# Side-chain changes in a minibinder for an ABM domain-containing protein

The target is an ABM domain-containing protein from Mariluticola halotolerans.

Target sequence: MMSNLRAAVATLFFALPSTGFAQDGTILVIASHPVIDYEQWRTVYDGFADEQRAGGVLEEEVLRDIENPNMVYVLHRFTDVAAANAYFASPVLQAGMKDAGVAGPPTIAIVRSAD

Starting minibinder: DEEDENDWEMKTVDVNIDGEEYFVMLFVPAGVKELHELYDKLEENKDDSEEVKKVIKEIKEKYPENLNITPAEQ

Here is the predicted structure of the unmutated complex.
Amino acid sequence: MMSNLRAAVATLFFALPSTGFAQDGTILVIASHPVIDYEQWRTVYDGFADEQRAGGVLEEEVLRDIENPNMVYVLHRFTDVAAANAYFASPVLQAGMKDAGVAGPPTIAIVRSAD
Amino acid sequence: DEEDENDWEMKTVDVNIDGEEYFVMLFVPAGVKELHELYDKLEENKDDSEEVKKVIKEIKEKYPENLNITPAEQ
């Protein structure tokens, strides 16, 4: 009786690196608010490009409501919610929003990709 | 400017509600003294969950458009 060669099923445990990294948790802040005048607001907004970058803004986009061109939607991407909150609490940003002519309270949604 | 009808402040504070931290942003026009007083109550009591809930409830009832509140952490 020939002895059987037993093929051992090698259970390979690949220890994949686990990253709870903020990259996976990137969030998008969607803020909408009226402005007194878009061109004035945009000029001041554009002057904040360096502050946005230093404040952790990864991406930004400005959109205008088709029916009310002085209603702006501003998209800001951050690594996480804590980064977004720190940026919006900044006194420099708050003074800049005042100078830009933000004309009413913002509506803010904090979202992430559904995918 | 002092003559601008859009004179306002955006005030922020981290508050505790039931052991969780929340970021509160309150849009406070210069002429709405009650909103400033409500913000001061939030800041003075930010670690008192029951008092924070009471103040937030009052702001939501009277000034819902001026309040934005989000979790402080993910």

Every structure and outcome here is a model's prediction, with no experiment behind it.

## 1. F23T

F23T, in the binder's second strand, is predicted to be damaging. In the starting design, Phe23 rests against Asn85 and Ala89 on a target helix; with threonine, the binder cannot be placed reliably. The short side chain probably fails to reach that helix. The starting design remains the running best.

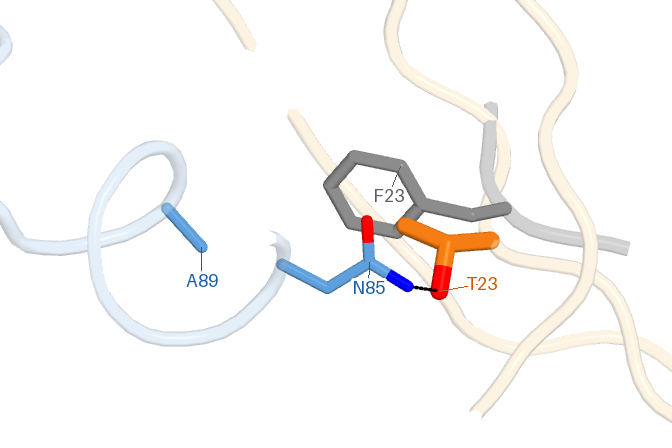
F23T beside target Asn85 and Ala89, with the old side chain in gray, the new one in orange and target residues in blue. In every panel, a dashed line is a polar contact in that particular model; some don't hold up in repeat predictions, and the text doesn't count them.

## 2. E9V

In the first strand, E9V is predicted to be tolerated, but brings no gain and is not kept. Neither side chain makes lasting contact with the target. Next door, the binder's Met10 loses a backbone hydrogen bond to target Gln94, apparently at little cost.

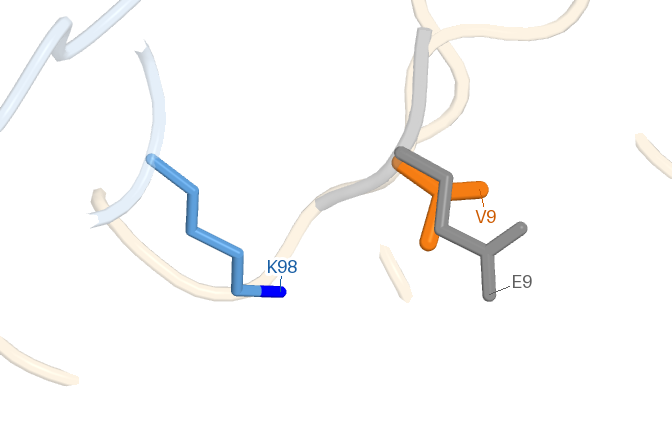
E9V, shown with target Lys98.

## 3. A72S

The loop variant A72S is expected to bind about as well as the running best, which stays. Ala72 only grazes the target's Val81, Ala82 and Asn85, and serine grazes Asn85 alone. Such marginal contacts probably contribute little.

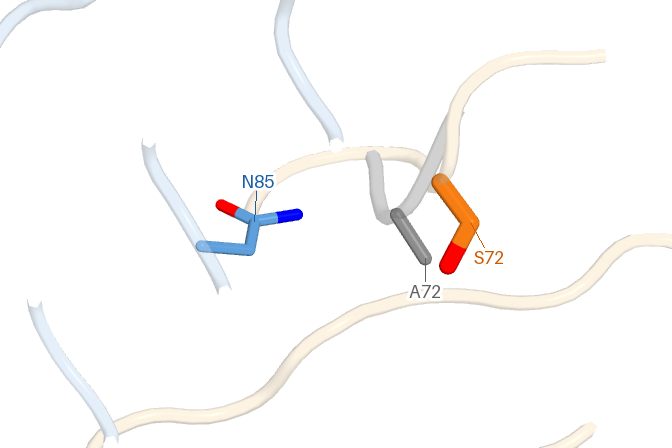
A72S near the target's Asn85.

## 4. T70V

T70V, in the third strand, is predicted to be neutral and is set aside. Threonine and valine have similar shapes, and both lie against target Ile110. Trading the hydroxyl for a methyl group adds no new partner.

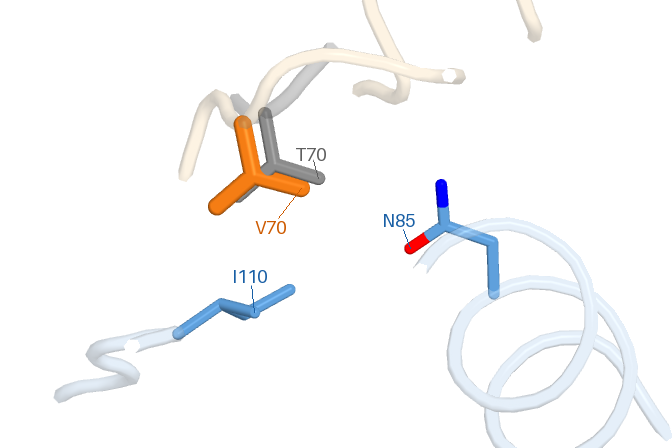
T70V with target Asn85 and Ile110.

## 5. F23L

F23L is predicted to be tolerated, without displacing the running best. Leucine keeps the contact with target Asn85 and meets Phe88 in place of Ala89. This suggests that a sizeable hydrophobic side chain can do the job without an aromatic ring.

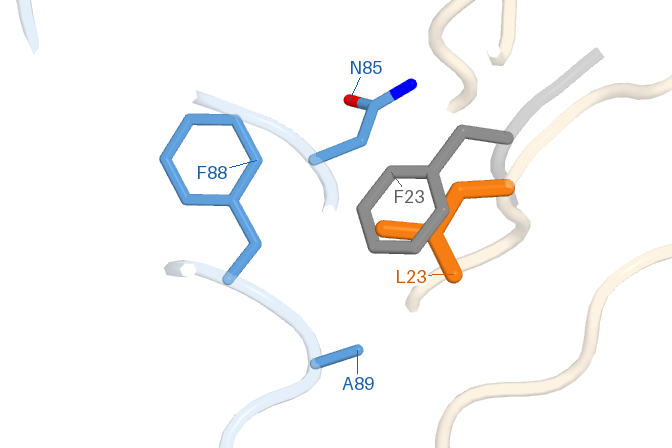
F23L alongside target Asn85, Phe88 and Ala89.

## 6. M10Y

With M10Y in the first strand, the design is expected to be a weaker binder, so Met10 stays. Methionine contacts target Gln94 and Pro106 and has a backbone hydrogen bond to Gln94. The tyrosine variant has no dependable docked arrangement. Its ring shape or hydroxyl may fit poorly, but there are no reliable contacts to confirm that.

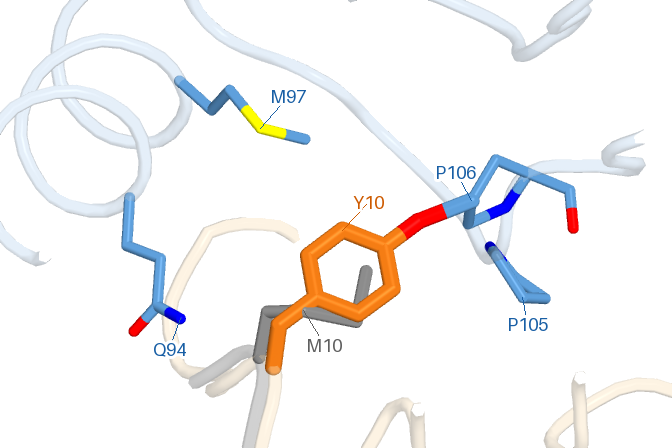
M10Y among target Gln94, Met97, Pro105 and Pro106.

## 7. Q74V

At the binder's C-terminus, Q74V is predicted to make little difference and is not adopted. Gln74 just brushes target Val81 and Arg112, while valine has no persistent contact. There seems to be little here to lose.

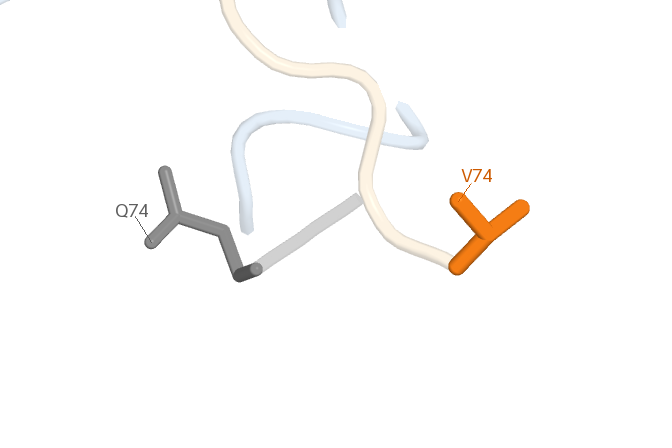
Q74V, with the old binder overlaid on the new pose and no target residue near enough to draw.

## 8. F23S

F23S is predicted to be damaging and is dropped. The phenylalanine that covers target Asn85 and Ala89 is gone, and the binder's placement becomes uncertain. Like threonine, serine is probably too small and polar to replace that packing.

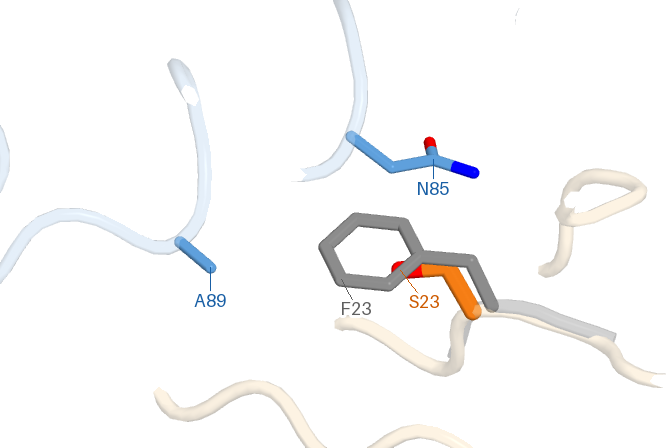
F23S next to target Asn85 and Ala89.

## 9. F27M

The second-strand change F27M is predicted to be tolerated, though it is not carried forward. Phe27 lies on Gly104 and Pro105 of a target loop, whereas methionine reaches Pro105, Pro106 and Ile108, and the binder shifts.

The binder's Trp8 gains contact with target Gly104, Pro105 and Pro106, but gives up its packing against Lys98 and its hydrogen bond to the Val102 backbone. Binder Met10 also leaves target Pro106. The gains and losses appear to cancel.

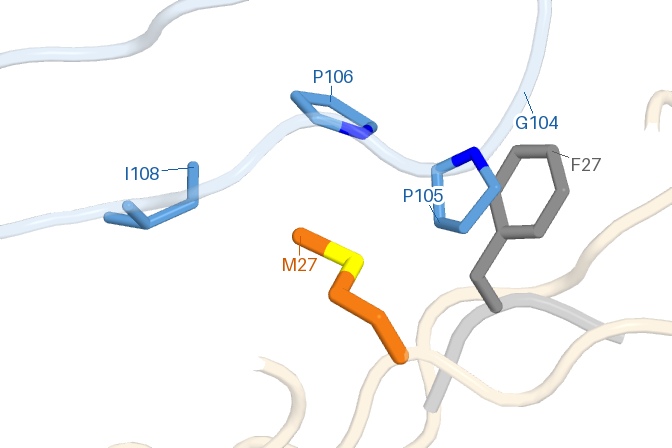
F27M with target Gly104, Pro105, Pro106 and Ile108.

## 10. M25Y

M25Y, also in the second strand, is expected to give neither a stronger nor a weaker binder, and Met25 stays. Tyrosine preserves methionine's contacts with target Phe88 and Ile108, and adds packing and a hydrogen bond with Asn85. An extra hydrogen bond need not help: it may only repay the cost of taking polar groups out of water.

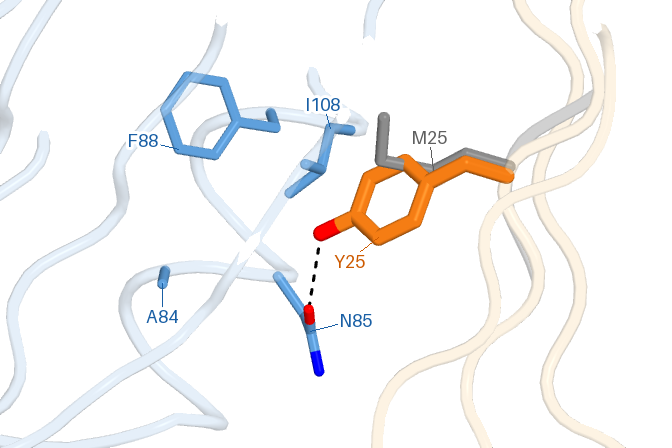
M25Y amid target Ala84, Asn85, Phe88 and Ile108.

## 11. F23K

The F23K variant is expected to be a weaker binder and is discarded. With lysine replacing the ring at target Asn85 and Ala89, no convincing complex emerges. Lysine has length but ends in a charge, so this position seems to need hydrophobic character as well as reach.

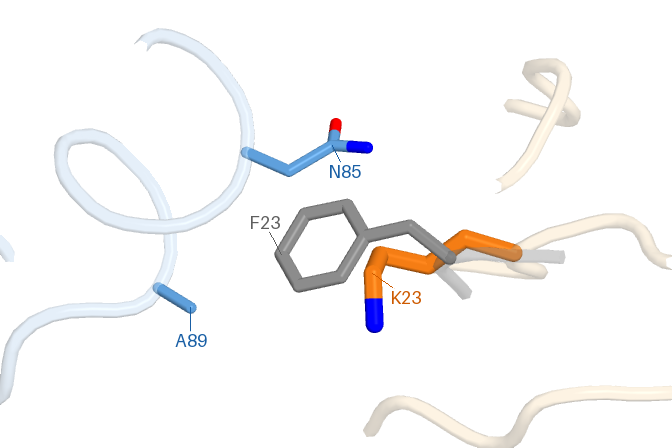
F23K by the target's Asn85 and Ala89.

## 12. T70H

T70H is predicted to be highly advantageous and becomes the running best. Histidine retains threonine's contact with Ile110 on the target's strand and adds a hydrogen bond to Asn85 on its helix. Valine offers only the packing, so the gain plausibly comes from a polar ring that spans both sites. Since binder Tyr25 bonds to the same asparagine without benefit, the geometry and surroundings of the bond probably matter.

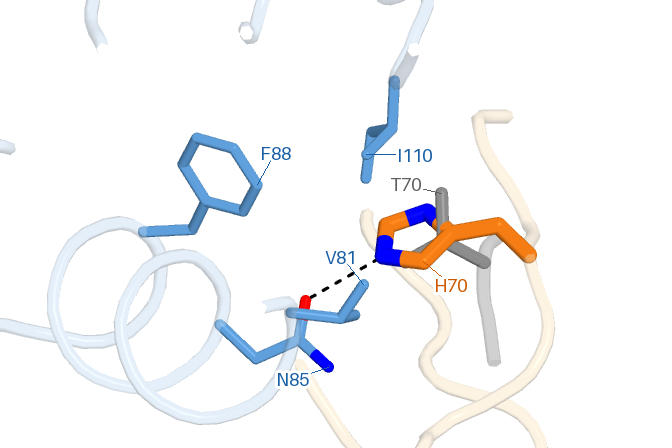
T70H with target Val81, Asn85, Phe88 and Ile110.

## 13. A72S

Made on the His70 design, A72S is again predicted to be tolerated, and again is not kept. Alanine now skims only target Asn85, while serine skims Val81, Ala82 and Asn85. The hydroxyl finds no firm partner on the target.

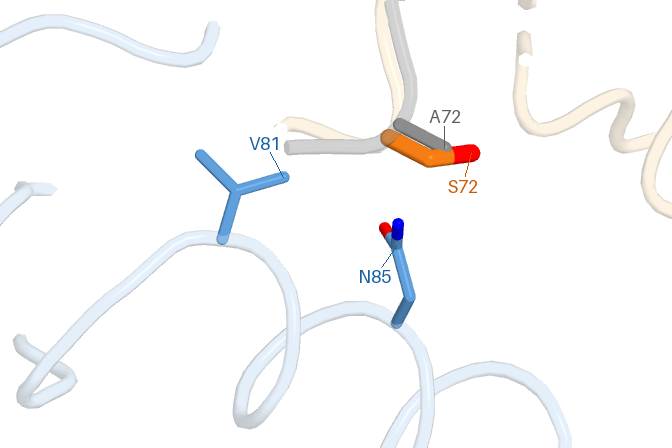
A72S near target Val81 and Asn85.

## 14. H70K

H70K is predicted to be severely damaging, so His70 stays. Without histidine's hydrogen bond to target Asn85 and its contact with Ile110, the binder has no well-defined position. Lysine can donate hydrogen bonds too, but a flexible, charged chain is probably a poor substitute for a compact ring.

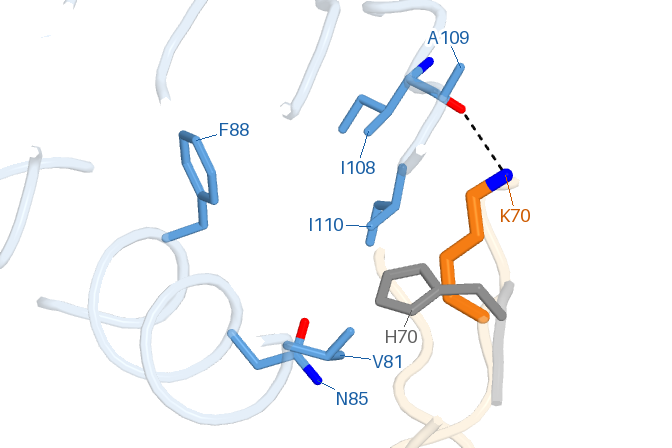
H70K among target Val81, Asn85, Phe88, Ile108, Ala109 and Ile110.

## 15. N68M

The third-strand variant N68M is expected to be a much weaker binder and is rejected. Asn68 hydrogen-bonds to the backbone of target Pro106 and Ile108 and also sits against Ile108. Methionine keeps only the packing, and the binder's Met25 loses its own contact with that isoleucine. Exposed backbone at the edge of a strand favors polar partners, which likely explains why a hydrophobic side chain falls short.

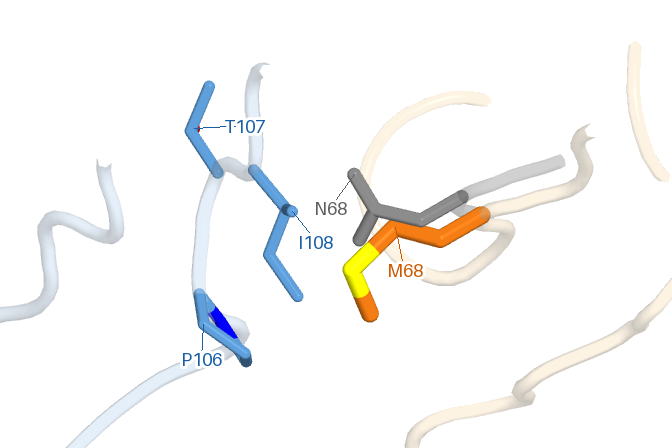
N68M beside target Pro106, Thr107 and Ile108.

## 16. F27M

Repeated with His70 in place, F27M is predicted to be strongly damaging, and Phe27 is retained. Methionine again trades target Gly104 for Pro106 and Ile108 while keeping Pro105. Binder Trp8 picks up target Pro106, and binder Met10 picks up target Phe88. However, Trp8 loses its packing against target Lys98 and its hydrogen bonds to both Lys98 and Val102.

The backbone bond to Lys98 survives in the earlier F27M variant, which may account for part of the difference. A change that looks harmless in one design can be costly in a close relative.

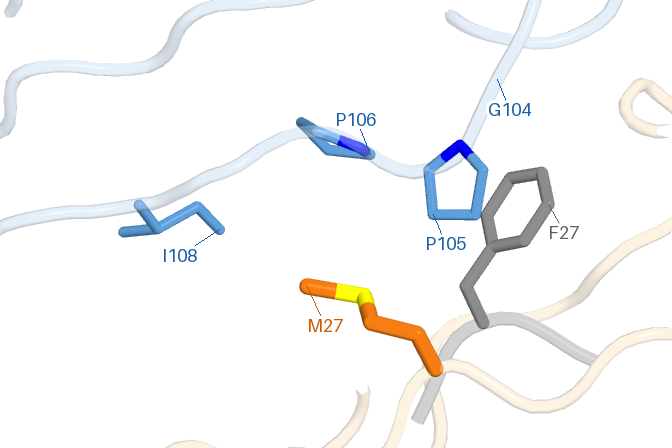
F27M in the His70 design, with target Gly104, Pro105, Pro106 and Ile108.

## 17. E65F

E65F, in a binder loop, is expected to yield a weaker binder and is left behind. Glutamate and phenylalanine both make only glancing contact with target Pro105 and Pro106, so the contacts do not explain the loss.

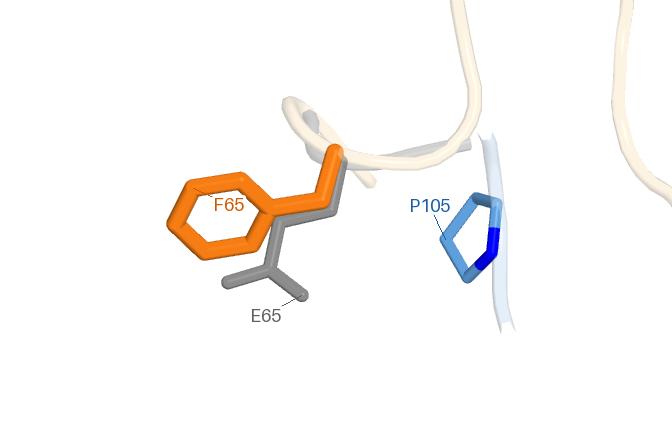
E65F near the target's Pro105.

## 18. N68K

N68K is predicted to be very damaging, and Asn68 remains. Lysine still hydrogen-bonds to the backbone of target Ile108, but loses the packing there and the bond to Pro106. The binder's Trp8 also exchanges its contacts with target Lys98 and Val102, hydrogen bonds included, for packing along Gly104, Pro105 and Pro106. Asparagine's amide can both donate and accept hydrogen bonds, whereas lysine's charged tip only donates, which may be why it cannot stand in.

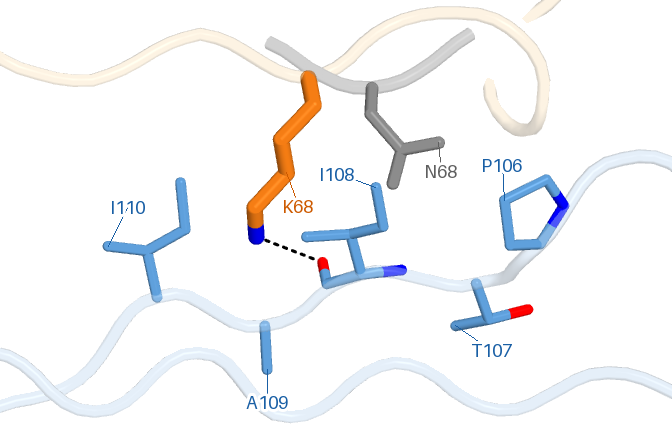
N68K along the target stretch from Pro106 to Ile110.

## 19. M10W

With M10W, the design is expected to be a stronger binder, and the change is kept. Tryptophan holds on to methionine's packing with target Gln94 and Pro106 and extends it to Met97 and Ile108. The backbone hydrogen bond to Gln94 gives way to a bond with the backbone of target Phe88, and the binder's Asn6 gains a backbone hydrogen bond to target Lys98.

Since tyrosine is predicted to be damaging here, aromatic bulk alone is an unlikely explanation. The indole probably combines a broad hydrophobic face with a well-placed NH donor.

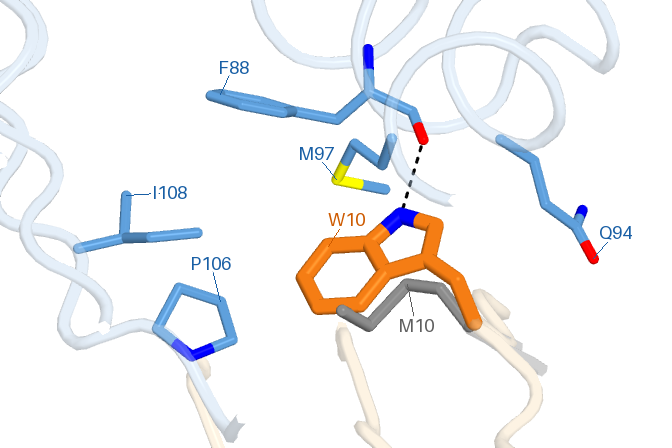
M10W among target Phe88, Gln94, Met97, Pro106 and Ile108.

## What this target wants from a binder

The best design overall is M10W/T70H. It is expected to be a much stronger binder than the starting design, although its modelled interface carries only moderate confidence.

Final sequence: DEEDENDWEWKTVDVNIDGEEYFVMLFVPAGVKELHELYDKLEENKDDSEEVKKVIKEIKEKYPENLNIHPAEQ

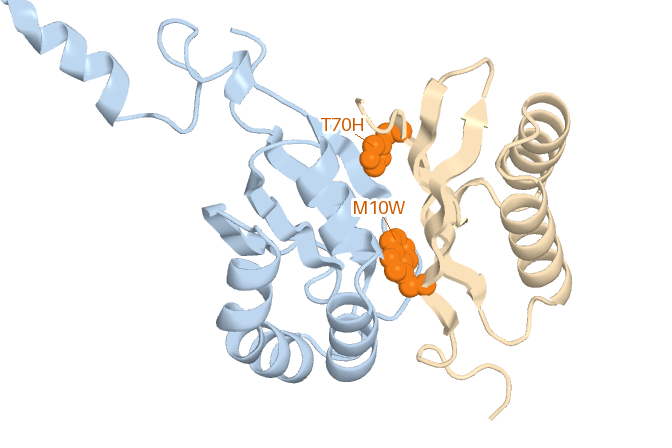
The final complex, with the target in pale blue, the binder in pale orange and the M10W/T70H side chains as orange spheres.

The predictions favor large, mostly hydrophobic side chains on the binder's first two strands. Trp10 reaches across the target's helical, loop and strand residues, while Trp8 engages target Met97, Lys98 and Val102. Position 23 suits phenylalanine or leucine against the target helix, and position 25 takes methionine or tyrosine over target Phe88 and Ile108. Once His70 is present, position 27 favors phenylalanine on the target's glycine and proline loop. At the margins, binder Asn6, Thr12 and Glu73 touch target Ile36, Ala89 and Val81, respectively; like Trp8, they are never varied, so their preferences are unknown.

On the third strand, the predictions favor precisely placed polar groups: the amide of Asn68 for the backbone of target Pro106 and Ile108, and the ring of His70 between target Asn85 and Ile110.

They disfavor small polar residues or lysine at binder position 23, tyrosine at 10, methionine or lysine at 68, lysine at 70, phenylalanine at 65, and methionine at 27 alongside His70. The changes tried at positions 9, 72 and 74, which hardly meet the target, offer no predicted gain.